# Side-chain swaps in a minibinder against the Halomonas ParE toxin

The target is the ParE toxin of the parDE type II toxin-antitoxin system from Halomonas.

Target sequence: MPSSAVTFEDTALQSLRHCRHFLIDNLEMPIDQAHAYTWGLADKAAARLADHAATYAICRQTTTLGVNHYRELPIDHYRVVYRLWPETRTVSIYLFAHQRQDFKQLLFHYQLFR

Starting minibinder sequence: SRNRFNFIKFFVRDLEEEAENEEEAKKASVLLMKRLREQLARGKISEEEYEELVEMLKKLLRKYMPDGDAFIDKV

A model of the two together, with the target as the first chain:
Amino acid sequence: MPSSAVTFEDTALQSLRHCRHFLIDNLEMPIDQAHAYTWGLADKAAARLADHAATYAICRQTTTLGVNHYRELPIDHYRVVYRLWPETRTVSIYLFAHQRQDFKQLLFHYQLFR
Amino acid sequence: SRNRFNFIKFFVRDLEEEAENEEEAKKASVLLMKRLREQLARGKISEEEYEELVEMLKKLLRKYMPDGDAFIDKV
């Protein structure tokens, strides 16, 4: 069965940087460990979505904003917001967010309400 | 198509903002080189893309140590 091509949008990369900086600054994680962790988080998300992007739930928080095409993949204590494009078998990842972050604020910051 | 290359490039560029000294830069570079080799071996990036990313990493590491190229070549 052909898998989906997975793309990290710029918002995903910027939010992943924010997650890494939180690990370094607030949890005092060594920089190499923070790099390894955030790399692994992204790699795991891409691997799961390549084969299973249609199986995860529609993101409720974006639906309350009138947007019904984002889905949410949970990994560890993070939410991965993405969109599936079934016609092209592609997945766009838009956001990595820790469960403790203000998710509504992140959605507006990254403009994921359109 | 070039999505994996762009992902890795983003991580390599962040090293400049995040490493505060030579030791941090060296530790991160060892990890990034391991990742780059794995991506090349798995066919996720081309040999040309690999060489471009290694050159980027060398450029960044030179800011912390004069022997940056030699260090990367030994990793």

All structures and binding effects described here are computed predictions, not laboratory measurements.

## 1. Glu24Tyr

With Glu24Tyr, the binder's predicted affinity falls below that of the starting design, our reference until a swap improves on it. Glu24, in the binder's second helix, rests against target Ile31. The tyrosine design has no reliable bound structure, so its contacts cannot explain the loss.

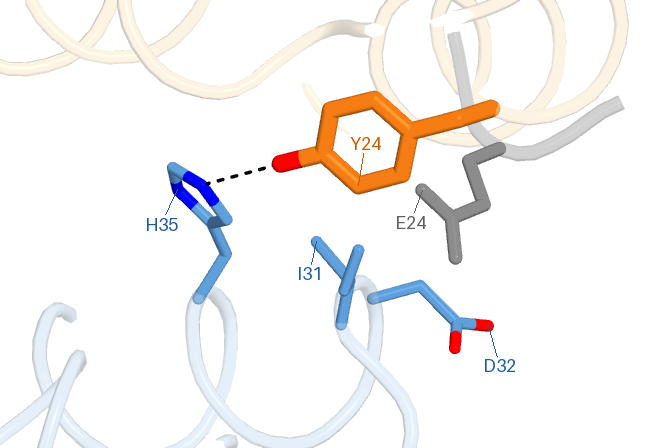
Glu24Tyr, with the old side chain in gray, the new one in orange, and target Ile31, Asp32 and His35 in blue. In every panel, a dashed line is a polar contact in that particular model; the discussion ignores those that don't recur across predictions.

## 2. Ala19Arg

With Ala19Arg, modelled binding weakens. Ala19 sits in a binder loop and only grazes target Ile31. A long, charged arginine may be hard to accommodate there, though this design's placement is too uncertain to tell. Alanine stays.

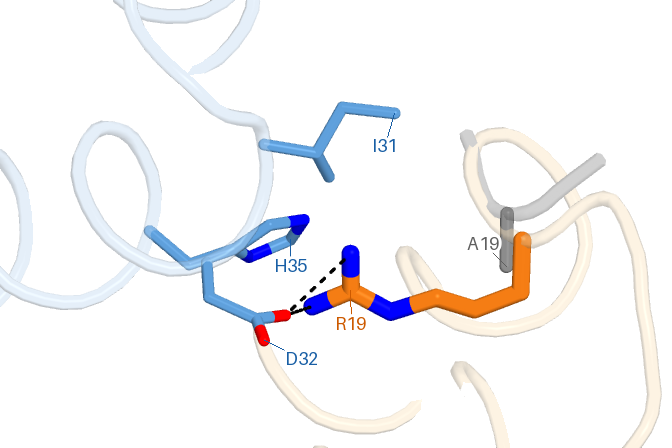
Ala19Arg, shown with target Ile31, Asp32 and His35.

## 3. Glu18Met

The predicted affinity of the Glu18Met design comes out about even with the reference. Glu18, in the binder's first helix, lies against target Arg20, His21 and Ile31, forming a salt bridge to Arg20 and hydrogen bonds to His21 and His35. Methionine gives up those polar bonds and packs against target Arg20, Ile31 and His35.

Elsewhere, binder Phe11 gains packing and a backbone hydrogen bond with target His35, and binder Glu17 pairs with target Arg17, while binder Glu24 leaves target Ile31. The gains plausibly offset the losses, and the swap is not kept.

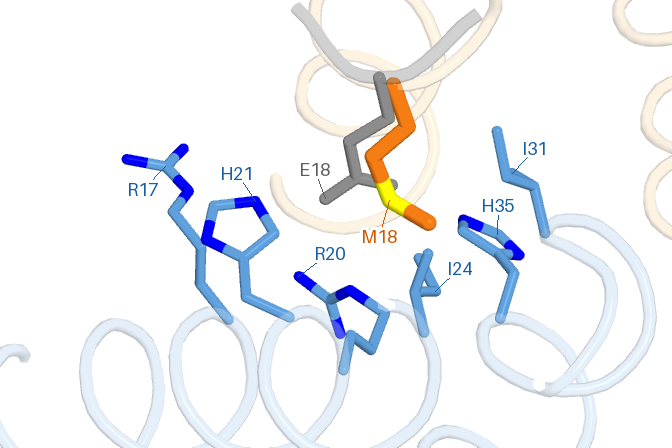
Glu18Met among target Arg17, Arg20, His21, Ile24, Ile31 and His35.

## 4. Glu18Asn

What Glu18Asn does is reduce predicted binding, so the reference stands. No dependable pose emerges, but the comparison with methionine is useful. Both replacements remove the charge, yet only the shorter one does harm, suggesting that binder position 18 needs enough length to reach the target.

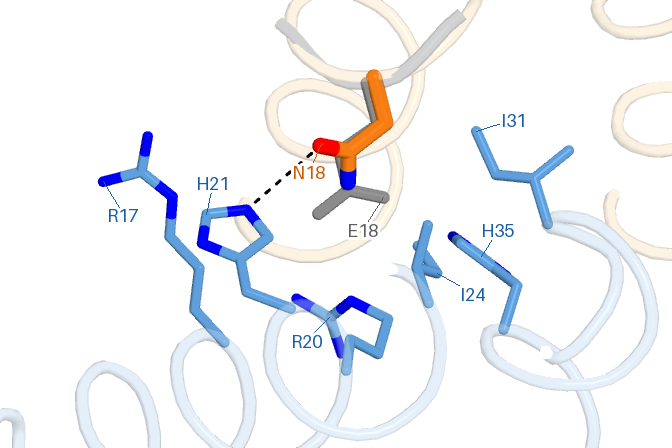
Glu18Asn, with target residues including Arg20, His21 and His35.

## 5. Asp14Glu

Once Asp14Glu is made, the binder is expected to grip about as tightly as the reference does. At this first-helix position, either acid packs against target Arg17 and Arg20 and forms salt bridges with them. The flexible arginines probably adjust to the extra methylene group. With nothing gained, Asp14 stays.

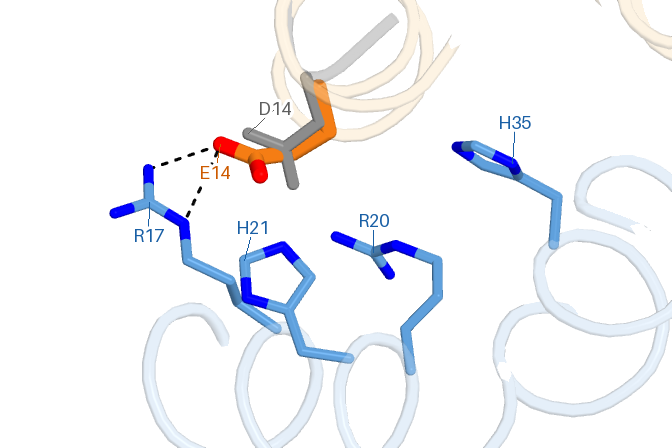
Asp14Glu beside target Arg17, Arg20, His21 and His35.

## 6. Lys27Gln

With Lys27Gln, computed affinity drops, and the swap is set aside. Lys27, on the binder's second helix, lies against target Asp32. Although no salt bridge is modelled, a neutral glutamine may forfeit some attraction to that acid. This remains an inference, since the new complex cannot be placed with confidence.

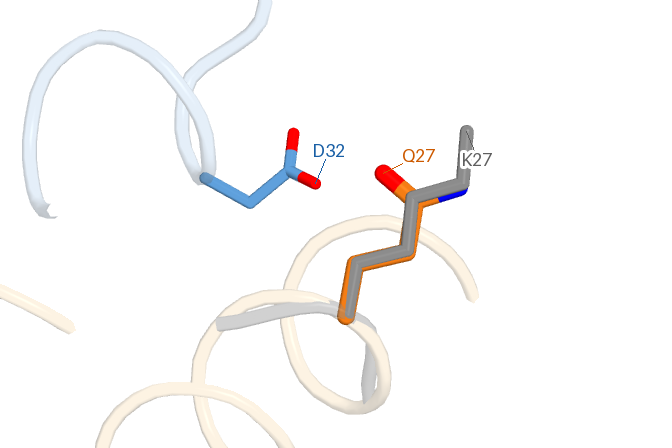
Lys27Gln laid onto the earlier design's pose, with target Asp32.

## 7. Leu32Thr

With Leu32Thr, predicted binding holds roughly steady. Both side chains merely brush target Trp39 from the second helix, which may be why a smaller, more polar residue is tolerated.

Nearby contacts shuffle. Binder Leu15 meets target His35, binder Ala28 meets target Asp32, and binder Arg35 hydrogen-bonds to the backbone of target Ala36. Meanwhile, binder Glu18 and Gln39 lose their packing against target Arg20 and Trp39, respectively. The reference keeps its leucine.

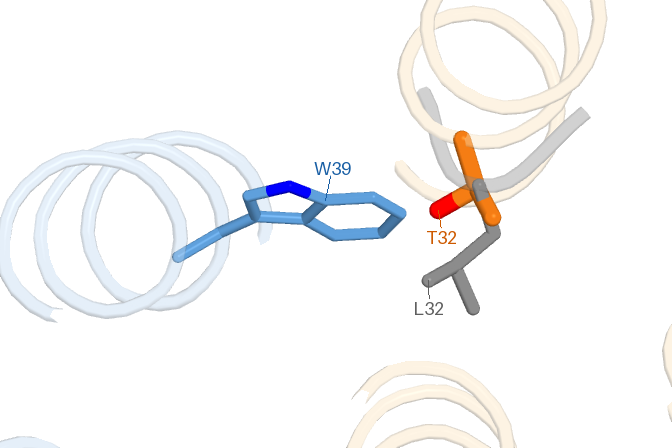
Leu32Thr next to target Trp39.

## 8. Asp14Lys

In predicted affinity, the Asp14Lys design comes out far behind the reference and is dropped. It yields no trustworthy pose, but the chemistry is suggestive: an acid paired with target Arg17 and Arg20 becomes a base that should repel them. Since glutamate is tolerated here, charge seems to matter more than exact length.

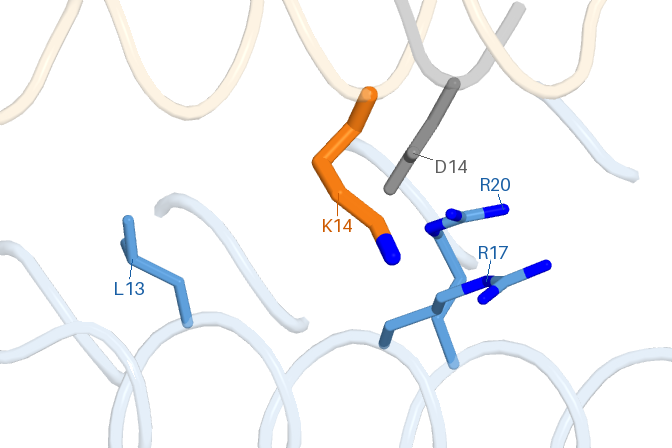
Asp14Lys, shown with target Leu13, Arg17 and Arg20.

## 9. Ala28Glu

The effect of Ala28Glu is to reduce modelled binding. Ala28, in the binder's second helix, sits just within reach of target Asp32. Glutamate would bring bulk and a like charge close to that acid. Either could hurt, and without a settled structure we cannot separate them. The starting design remains the reference.

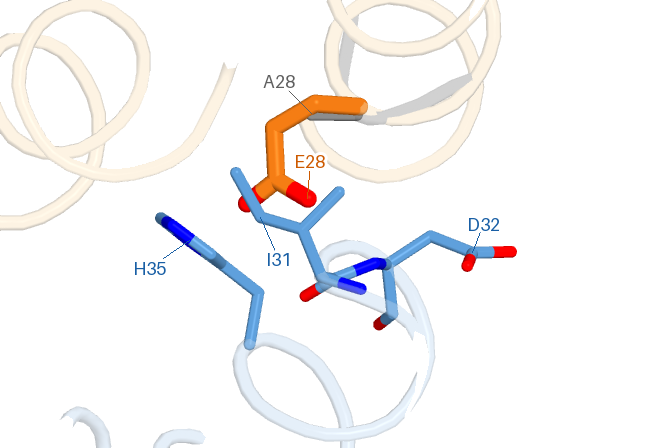
Ala28Glu superimposed on the earlier design's pose, with target Ile31, Asp32 and His35.

## 10. Arg35Lys

Once Arg35Lys is made, the binder is predicted to grip far more tightly, and this design becomes the reference. Both residues lean on target Trp39 from the second helix, and the only added contact is between binder Ala28 and target Ile31.

Lysine keeps the positive charge with a smaller head group, which may let the helix settle better against the target. Still, the contacts do not really account for so large a gain.

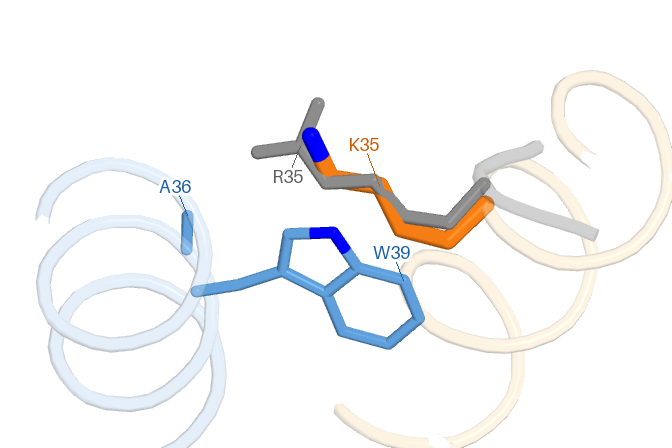
Arg35Lys beside target Ala36 and Trp39.

## 11. Arg4Ala

With Arg4Ala, predicted affinity falls sharply from the new reference. Arg4, early in the binder's first helix, forms a salt bridge with target Asp43, whereas alanine makes no lasting contact.

Binder Leu31 and Gln39 also lose touch with target Asp32 and Trp39, respectively. New packing of binder Phe10 against target Gln14, and binder Phe11 against target His35, does not compensate. The salt bridge looks like an anchor, and Arg4 is retained.

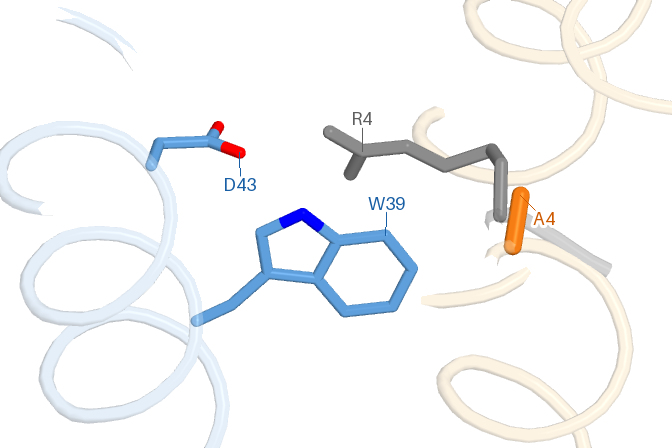
Arg4Ala, shown with target Trp39 and Asp43.

## 12. Asn3Tyr

With Asn3Tyr, computed binding weakens. Asn3, in the binder's first helix, touches Thr7 on a target strand and hydrogen-bonds to the backbone of target Phe8. Tyrosine spreads across target Val6, Thr7 and Phe8 but loses that bond. Binder Phe7 also parts from target Leu13, and binder Glu18 from target Ile24.

Broader packing apparently cannot replace a well-placed hydrogen bond to the strand, so asparagine stays.

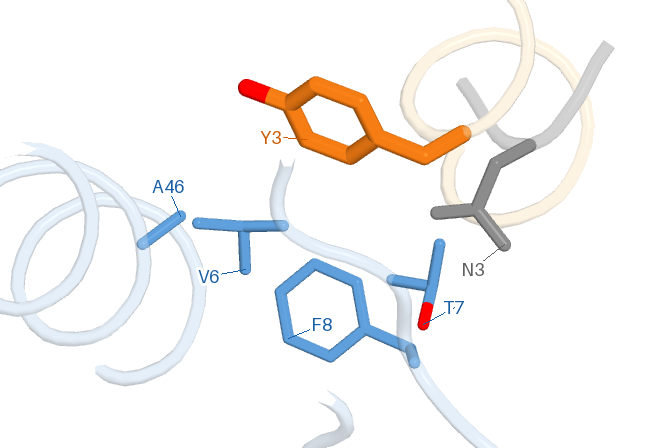
Asn3Tyr alongside target Val6, Thr7, Phe8 and Ala46.

## 13. Glu24Leu

Set against the reference, the Glu24Leu design comes out far behind in predicted affinity. Leucine might seem a natural partner for target Ile31, which binder Glu24 touches, yet no convincing bound arrangement results. Tyrosine also does worse here, so the glutamate's charge or polarity may matter in a way its contacts do not reveal. Glu24 remains.

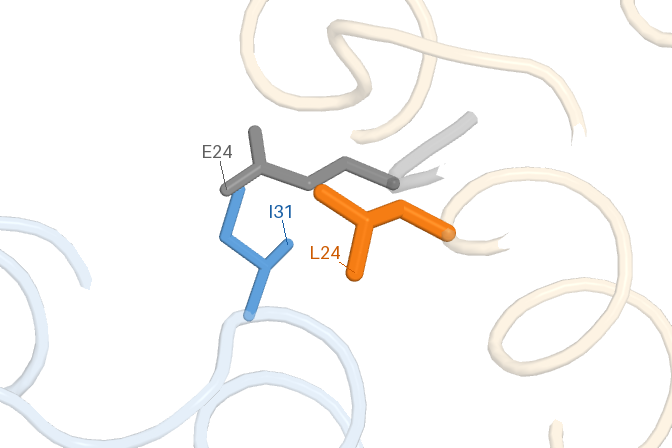
Glu24Leu next to target Ile31.

## 14. Phe7Tyr

What Phe7Tyr does is greatly reduce predicted binding. Phe7, on the binder's first helix, nestles among target Phe8, Leu13, Trp39 and Ala42. Tyrosine gains a hydrogen bond to target Asp43 but loses Leu13 and Trp39.

Further along, binder Phe11 trades target Arg20 for His35, and binder Glu18 loses packing against target Arg20 and Ile24. The hydroxyl probably suits this hydrophobic pocket poorly and shifts the ring in finding a polar partner. The swap is discarded.

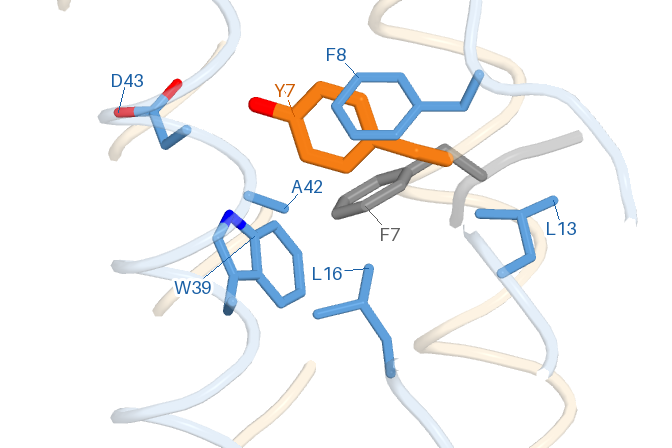
Phe7Tyr among target Phe8, Leu13, Leu16, Trp39, Ala42 and Asp43.

## 15. Glu18Arg

Once Glu18Arg is made, the binder is expected to hold the target more tightly than the reference does. Arginine gives up the glutamate's salt bridge to target Arg20, its hydrogen bonds and much of its packing. It stays against target His21 and forms a new salt bridge with target Asp25.

Binder Phe10 gains target Gln14, and binder Phe11 gains packing and a backbone hydrogen bond with target His35. In return, binder Asp14 loses its bridge to target Arg17, and binder Ala28 and Leu31 leave target Ile31 and Asp32, respectively.

The result fits the idea that position 18 needs length, with arginine apparently reaching a more rewarding partner. This design, which also carries Lys35, becomes the reference.

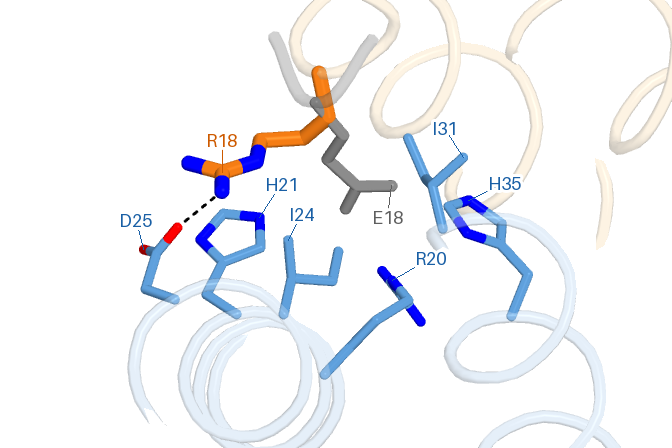
Glu18Arg among target Arg20, His21, Ile24, Asp25, Ile31 and His35.

## 16. Phe10Lys

With Phe10Lys, modelled affinity falls steeply. Phe10, in the binder's first helix, covers target Leu13, Gln14 and Arg17. Lysine keeps only Leu13, and the backbone hydrogen bond between binder Phe11 and target His35 disappears. Placing a positive charge near target Arg17 is a likely cause, and the reference is unchanged.

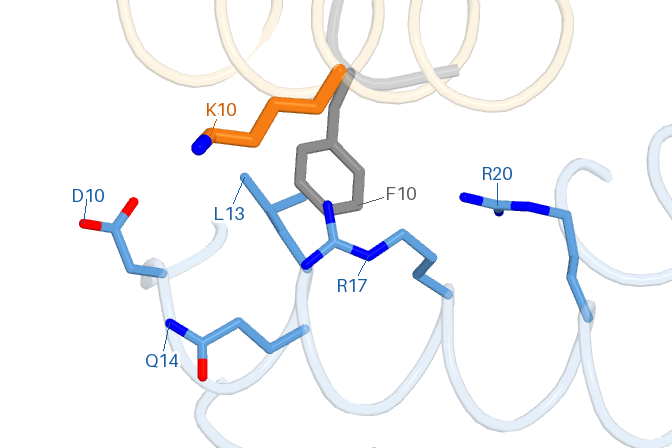
Phe10Lys, shown with target Asp10, Leu13, Gln14, Arg17 and Arg20.

## 17. Phe10Glu

With Phe10Glu, predicted binding improves, and the swap is kept. Glutamate loses the ring's contact with target Gln14 but still lies against target Leu13 and Arg17, and it adds salt bridges to target Arg17 and Arg20. Lysine and glutamate both remove the ring, with opposite results, which points to charge as the deciding property here.

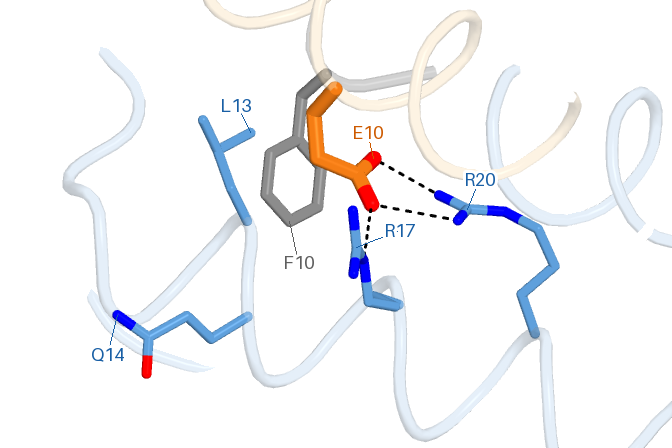
Phe10Glu beside target Leu13, Gln14, Arg17 and Arg20.

## What this target wants from a binder

The best design combines Phe10Glu, Glu18Arg and Arg35Lys. It is predicted to bind far better than the starting design, with a confidently modelled interface.

Final sequence: SRNRFNFIKEFVRDLEERAENEEEAKKASVLLMKKLREQLARGKISEEEYEELVEMLKKLLRKYMPDGDAFIDKV

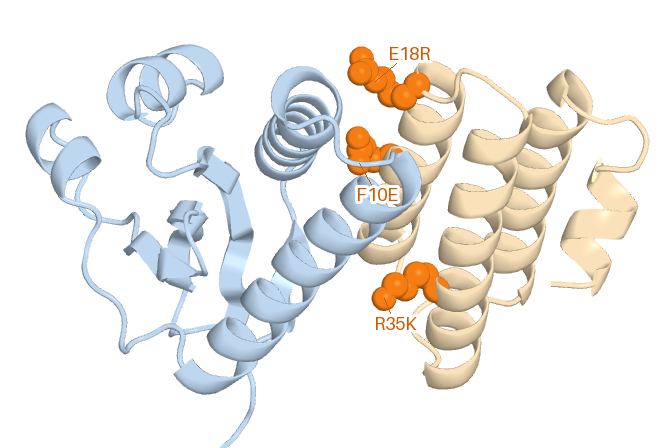
The whole final complex, with the target in pale blue, the binder in pale orange, and side chains that differ from the start as orange spheres.

The predictions favor a hydrophobic center with carefully matched charges around it. On the binder's first helix, Phe7 fills the pocket formed by target Phe8, Leu13, Trp39 and Ala42. Binder Ile8 and Phe11 also meet target Trp39, though neither is tested by a swap.

Along that same helix, the favored charges follow the target's surface: Arg4 opposite target Asp43, acids at positions 10 and 14 opposite target Arg17 and Arg20, and a long Arg18 reaching target Asp25. Binder Asn3 adds a hydrogen bond to the target strand's backbone.

On the second helix, the predictions strongly favor lysine over arginine at position 35, against target Trp39. They also favor keeping Glu24 by target Ile31 and Lys27 by target Asp32, while binder position 32 accepts leucine or threonine.

The binder changes they disfavor are positive charge at 10 or 14, tyrosine at 3 or 7, a short side chain at 4 or 18, loss of the charge at 24 or 27, and large charged replacements for Ala19 or Ala28.